Student: The target is a DUF4362 domain-containing protein from Bacillaceae, with this sequence: MIKIKKTSKLLGTVDMHGDIENIDRFKKFINNFDKGQKDSIRVIRYTTEGDPVLRDLEYDGEAIISTFDTRRDKYGKGSINTATCESIEEVETAERTDYLLDDCENIADHTILVIWK

The starting minibinder is: SEIKKEVIDNFKYALRSLGVTKEVDEIAERLYKKSIEVLKKYGVLTEEGMKKYLSKRIVYDRLLSIKQNNPNPTMEEIIKAFEKRFDVFVGKNQ

Predicted complex (target, then binder):
């Protein structure tokens, strides 16, 4: 896996097929959202094939704008999807916790981050 | 076998978790068959190989990638995309 430091560190959390770097930045984003405070984050997930899938979240104090970009995934069709969502749902099971965008308009995929136990 | 059942259960788990509700049993069986073909192709069809490449987390991540690129995939689209991605994944680790 190639280094992913500086650009991701600026606004991002990186998911390496369940090995998550900079999770504290994601937790900060969730906390700011819960407080109604503006924040922006990039969540990068690397596929098992090694390609990055990008999700940018912008919370403006009222809504979350999600830009989901799969254009760098060599084994998919590649697209970019912008959605407006009202909330984030945390769904915990015995095996994992999912963070999902909820109450969305024009959303292609609602999975922000999956944390395995 | 125990490992076969475990891998099929991993596929069913991922499919259901990602909102696939139709034909889950059939899709899981076909994904299992394709995964075995690929592991055999690369000479890693062993209990260790199946655990390495077909763990619950790895299977979930792969199906998530397919769904993220095709939100409402047909059965055939799931199987075709899985085989393509899985072949690359296993091949790169050789």
């Amino acid at each position: 896996m190639i280094k992913i430091k500086k650009t991701s560190k600026l606004l991002g959390t990186v998911d390496m097929h369940g090995d998550i770097e900079n999770i504290d930045r994601f937790k900060k984003f969730i906390n700011n959202f819960d407080k109604g405070q503006k924040d922006s984050i990039r969540v990068i997930r690397y596929t098992t094939e090694g390609d990055p899938v990008l999700r940018d979240l912008e919370y403006d104090g009222e809504a979350i704008i999600s830009t989901f970009d799969t254009r760098r995934d060599k084994y998919g069709k590649g697209s970019i999807n912008t959605a407006t969502c009202e909330s984030i749902e945390e769904v915990e099971t015995a095996e994992r916790t999912d963070y999902l965008l909820d109450d969305c308009e024009n959303i292609a995929d609602h999975t922000i981050l999956v944390i395995w136990k | 076998s125990e490992i076969k059942k475990e891998v099929i259960d991993n596929f069913k788990y991922a499919l259901r978790s990602l909102g696939v509700t139709k034909e889950v049993d059939e899709i899981a069986e076909r994904l299992y068959k394709k995964s075995i073909e690929v592991l055999k192709k690369y000479g890693v069809l062993t209990e260790e190989g199946m655990k390495k490449y077909l763990s619950k987390r790895i299977v979930y991540d792969r199906l998530l990638s397919i769904k993220q690129n095709n939100p409402n995939p047909t059965m055939e689209e799931i199987i075709k995309a899985f085989e393509k991605r899985f072949d690359v994944f296993v091949g790169k680790n050789q």

Tutor: Every structure and outcome here is a computed prediction, not a laboratory measurement.

Student: What happens in the first trial, with R to L at position 57 and Q to A at position 68 of the binder?

Tutor: The modelled interface deteriorates sharply. Both sit on helix 4, where R57 lies against target G18 and W116, while Q68 hydrogen-bonds to target R45 and D109 and touches F68. The variant has no reliable placement, and neither substitution can be blamed alone.

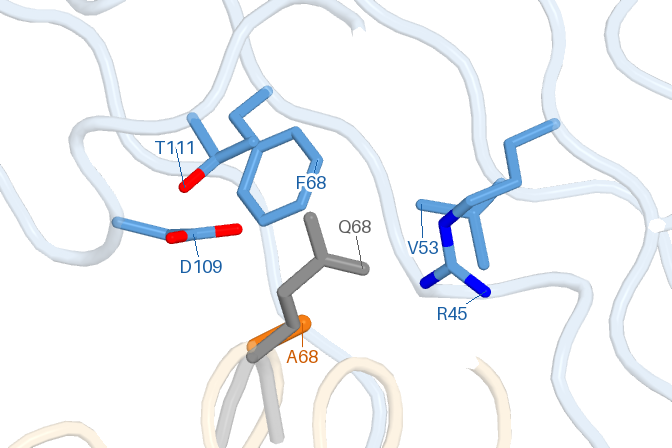
Q to A at position 68 near target R45, F68 and D109, with the old side chain gray, the new one orange and the target blue. In every panel, a dashed line is a polar contact in that particular model; the text counts only contacts that most of the models share.

Student: What about L to A at position 64?

Tutor: Predicted binding is weaker. L64, on helix 4, rests against target R45, which alanine scarcely reaches. Binder D61 also loses its salt bridge to R45, so leucine may help hold that arginine in place.

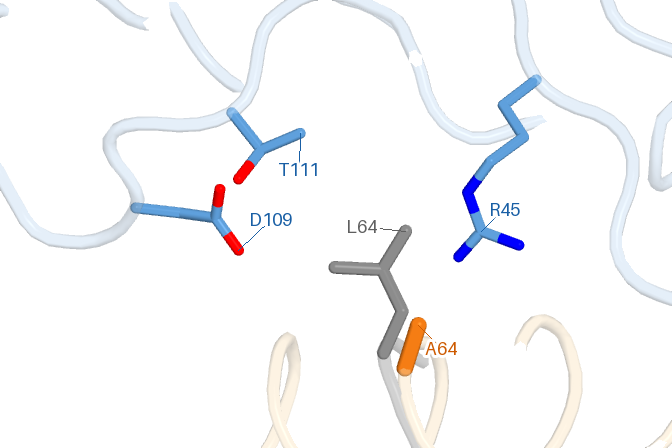
L to A at position 64, beside target R45, D109 and T111.

Student: And R to P at position 57?

Tutor: Predicted binding is essentially unchanged. Proline gives up target G18 but keeps W116. Although it often disrupts helices, it seems tolerated here. We stay with the starting design.

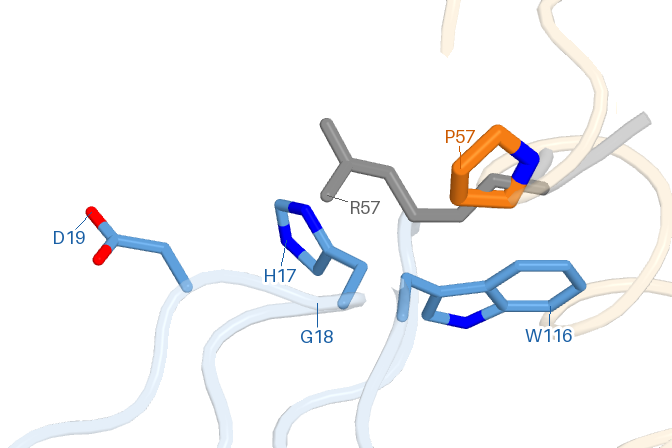
R to P at position 57, beside target G18 and W116.

Student: How does N to H at position 69 fare?

Tutor: It is predicted to strengthen binding. Like asparagine, this helix 4 histidine hydrogen-bonds to target D73 and touches G76. It adds packing against T70 and a hydrogen bond to the G78 backbone, so a larger polar ring seems to suit this loop. This becomes the best design so far.

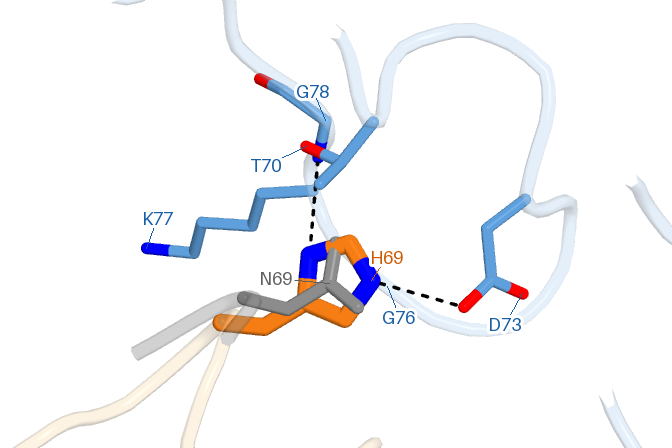
N to H at position 69, beside target T70, D73, G76 and G78.

Student: Suppose we add R to Y at position 57 and Q to R at position 68.

Tutor: Predicted binding is far weaker, with no dependable binding arrangement. Tyrosine replaces an arginine that now hydrogen-bonds to the target backbone at H17 and G18. The new R68 might repel target R45, but the effects cannot be separated.

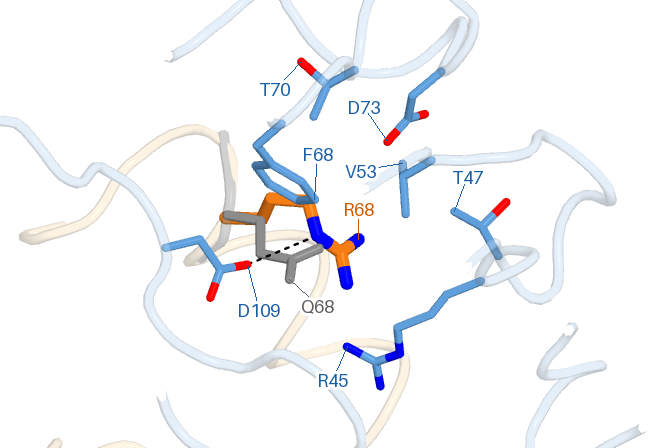
Q to R at position 68, near target R45, F68 and D109.

Student: What does Q to W at position 68 do alone?

Tutor: The modelled interface deteriorates. Tryptophan packs against target R45, V53, F68 and D109 but loses glutamine's hydrogen bonds. Binder D61 and S65 also lose their bonds to R45, suggesting that bulk cannot replace this polar network.

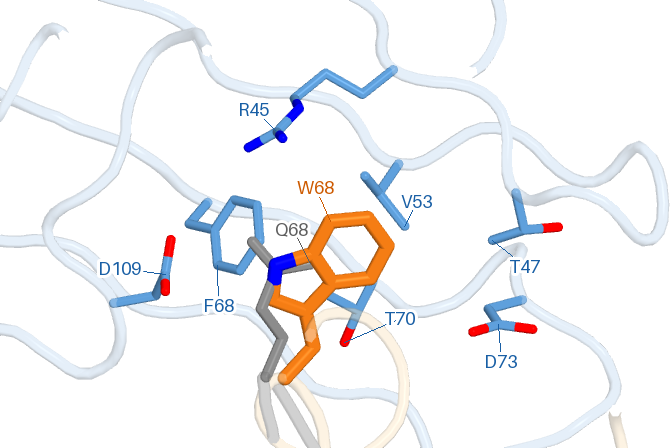
Q to W at position 68, among target R45, V53, F68 and D109.

Student: And Y to A at position 13 with Y to K at position 60?

Tutor: The pair is predicted to diminish binding greatly. These tyrosines, from helices 1 and 4, both lie against target W116. Y13 also touches E95 and hydrogen-bonds to R96, while Y60 touches R96 and V114. The variant cannot be placed with confidence, perhaps because that aromatic cover is gone, though each substitution's share is unknown.

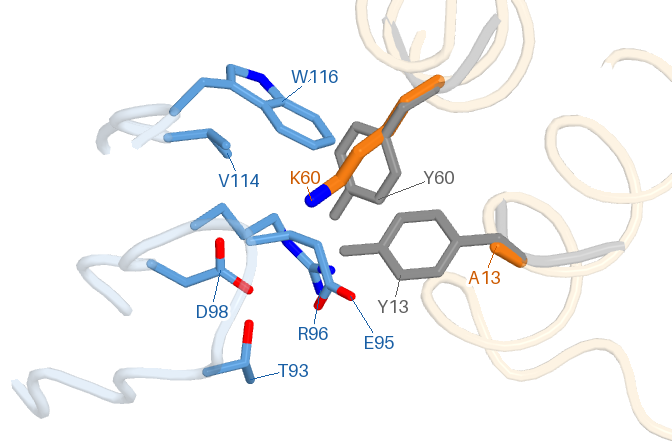
Y to A at position 13 and Y to K at position 60, laid onto the earlier design's pose near target E95, R96, V114 and W116.

Student: What about S to G at position 1 with K to E at position 4?

Tutor: The modelled interface improves, and both carry forward. Neither the terminal residue nor position 4 in helix 1 steadily touches the target, before or after, and binder R62 loses contact with target T48. The contacts do not explain the gain.

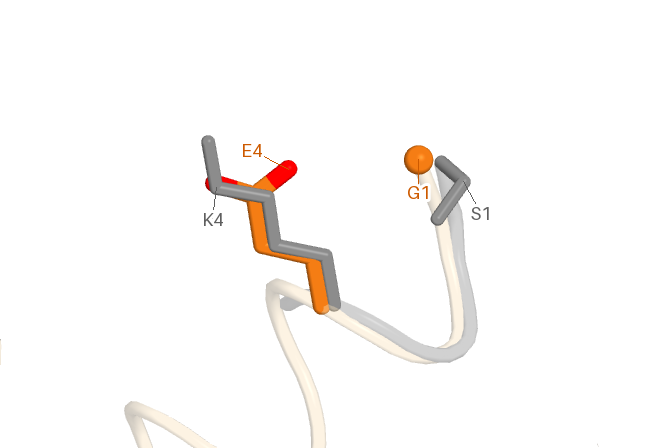
S to G at position 1 and K to E at position 4, with no target residue close enough to draw.

Student: How about R to H at position 85?

Tutor: Predicted binding is much weaker. From helix 5, R85 forms salt bridges with target E49 and D73 and hydrogen-bonds to the Y75 backbone. Histidine still touches E49 and Y75 and hydrogen-bonds to E49, but seems too short, and too rarely charged, to bridge the acids.

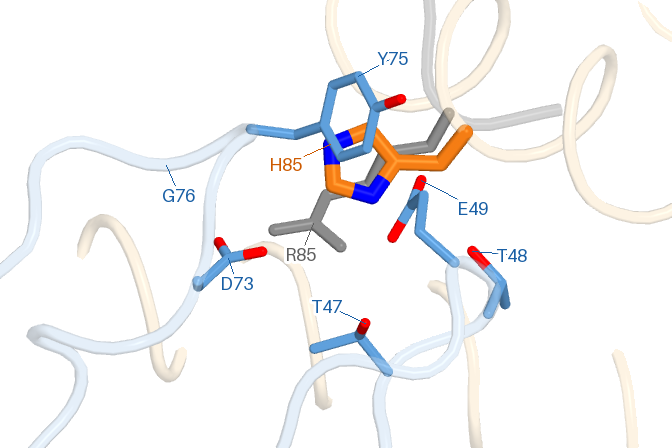
R to H at position 85, beside target E49, D73 and Y75.

Student: What follows from R to N at position 57?

Tutor: It is predicted to weaken binding. Asparagine keeps target W116 but loses G18 and the hydrogen bond to the H17 backbone. Proline also kept only W116 without penalty in an earlier design, so the lost contacts are an incomplete explanation.

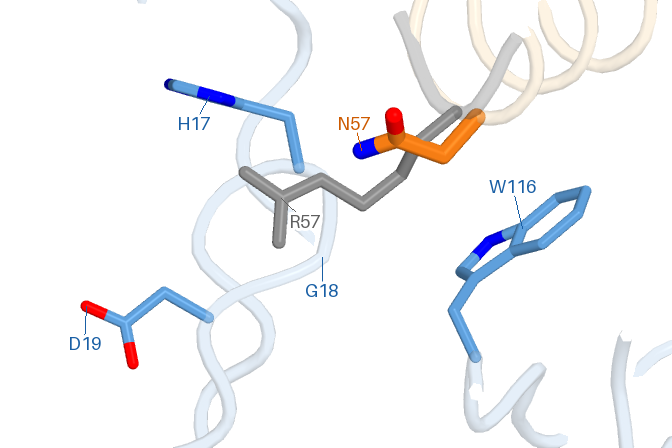
R to N at position 57, beside target H17, G18 and W116.

Student: And V to L at position 88?

Tutor: This variant is predicted to bind far more weakly. Valine, on helix 5, fits against target E49 and Y75, whereas leucine touches only Y75. Binder I58 also loses target H17 and T48, so the longer side chain may shift how the binder sits.

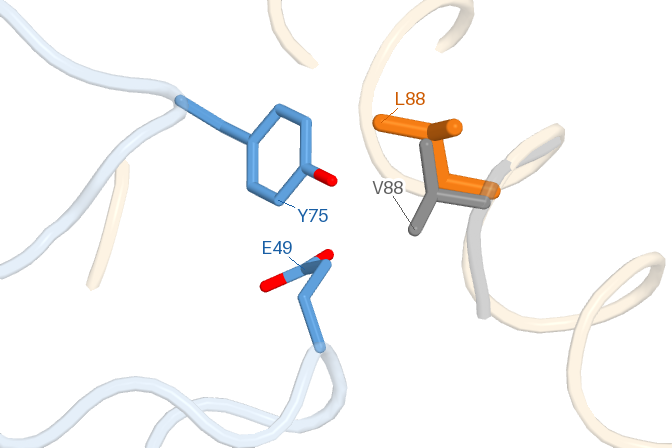
V to L at position 88, beside target E49 and Y75.

Student: What does D to Y at position 61 do?

Tutor: The modelled interface deteriorates badly. D61, on helix 4, touches target H17 and pairs with R45, despite the like charge of nearby D15. Tyrosine adds packing and hydrogen bonds at target G18 and W116 but forfeits the salt bridge, while binder I58 and Y60 lose contacts. Lost charge and crowding may both matter.

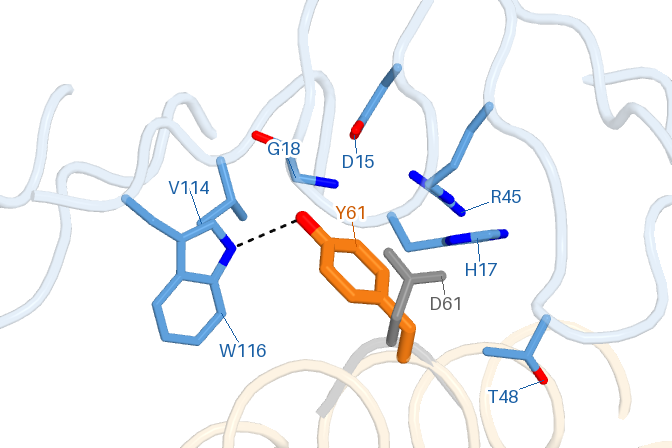
D to Y at position 61, among target H17, G18, R45 and W116.

Student: And L to Y at position 64?

Tutor: Predicted binding is much weaker. Tyrosine keeps target R45, touches T111 and hydrogen-bonds to D109, but binder Q68 stops packing against D109 and H69 loses its bond to target G78. Together with alanine's result, this suggests a site suited to a medium-sized side chain.

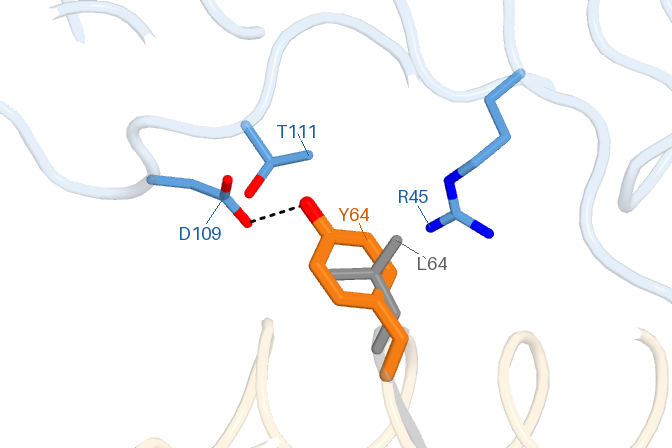
L to Y at position 64, beside target R45, D109 and T111.

Student: What about F to L at position 11?

Tutor: It is predicted to boost binding, giving the best design so far. Neither residue makes lasting target contact from this spot in helix 1. The binder's own packing may change, but the contacts offer no explanation.

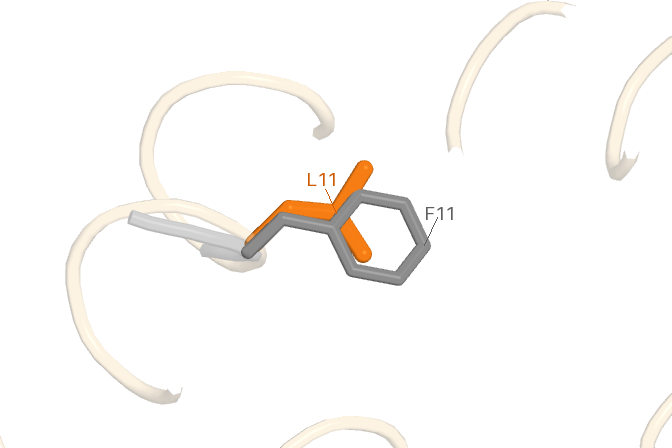
F to L at position 11, with no target residue close enough to draw.

Student: How does F to I at position 89 fare?

Tutor: Predicted binding is weaker. Both residues touch target T48 from helix 5, but with isoleucine, binder R62 loses its salt bridge to target E49. The ring may help position that arginine.

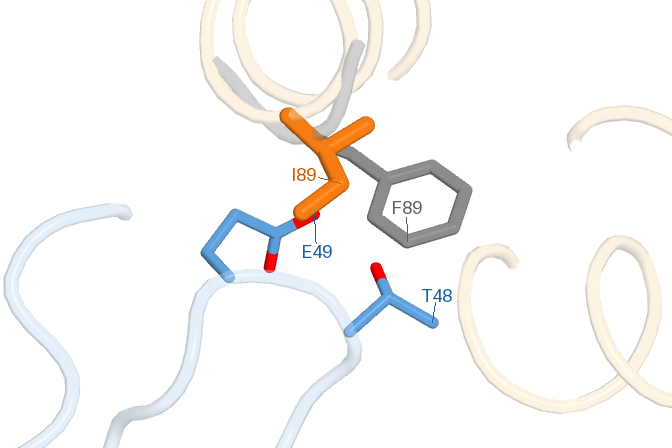
F to I at position 89, beside target T48 and E49.

Student: And R to P at position 57 with R to S at position 85?

Tutor: Together they are predicted to weaken binding greatly. Proline again keeps only target W116. Serine merely touches E49, losing the salt bridges and Y75. Proline's earlier neutral result points toward position 85, though this trial does not isolate it.

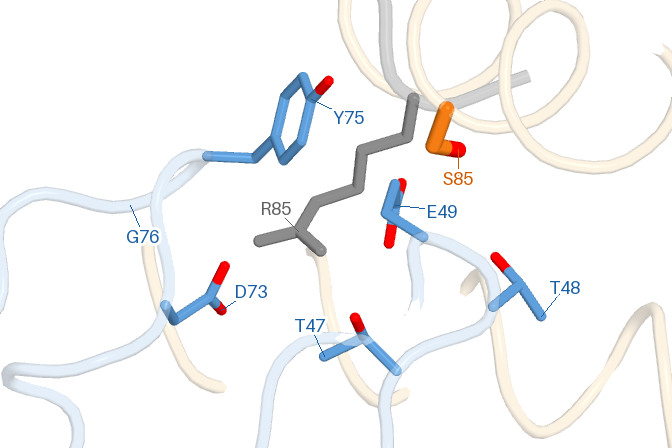
R to S at position 85, near target E49, D73 and Y75.

Student: What about H to L at position 69?

Tutor: The modelled interface deteriorates. Leucine still packs against target T70 and D73, but loses G76 and cannot hydrogen-bond to D73 or G78. New hydrogen bonds elsewhere come with other losses. Histidine's polarity seems to matter alongside its size.

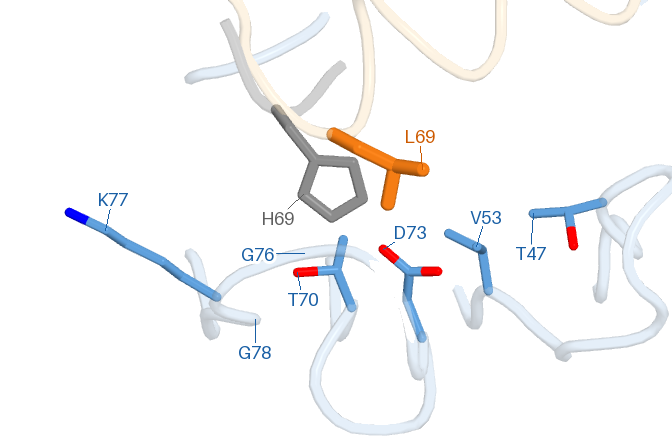
H to L at position 69, beside target T70, D73, G76 and G78.

Student: Which design is best overall?

Tutor: The one with S to G at position 1, K to E at position 4, F to L at position 11 and N to H at position 69. It is predicted to bind much more tightly than the start, with a confidently modelled interface.

Its sequence is: GEIEKEVIDNLKYALRSLGVTKEVDEIAERLYKKSIEVLKKYGVLTEEGMKKYLSKRIVYDRLLSIKQHNPNPTMEEIIKAFEKRFDVFVGKNQ

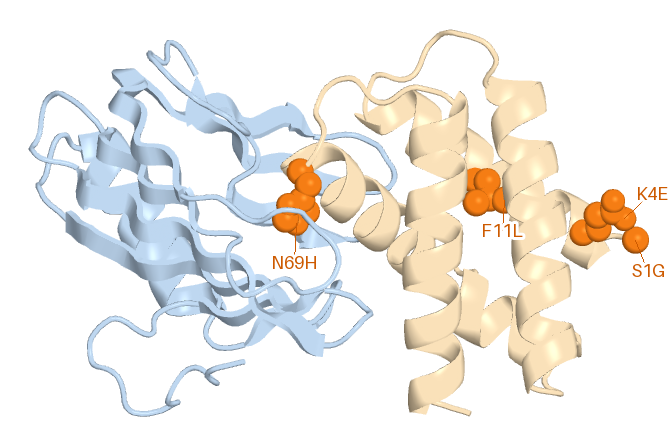
The final complex, with the target pale blue, the binder pale orange and the changed side chains as orange spheres.

Student: So what does this target want from a binder?

Tutor: The predictions favor polar partners around target R45, with the binder supplying an acid at 61 and glutamine at 68, supported by a medium-sized hydrophobic residue at 64. Histidine at 69 suits the target's D73 loop, and a long, positive arginine at 85 links target E49 and D73. Compact valine at 88 and aromatic phenylalanine at 89 fit alongside.

Binder Y13 and Y60 cover target R96 and W116, though they are only tested together. Position 57 tolerates proline in the starting design, but nothing tried beats arginine. Positions away from the interface can matter too.

The predictions argue against shrinking 64 or 85, making 69 nonpolar, enlarging 88, or putting bulky aromatics at 61, 64 or 68, where extra contacts come at the expense of existing ones.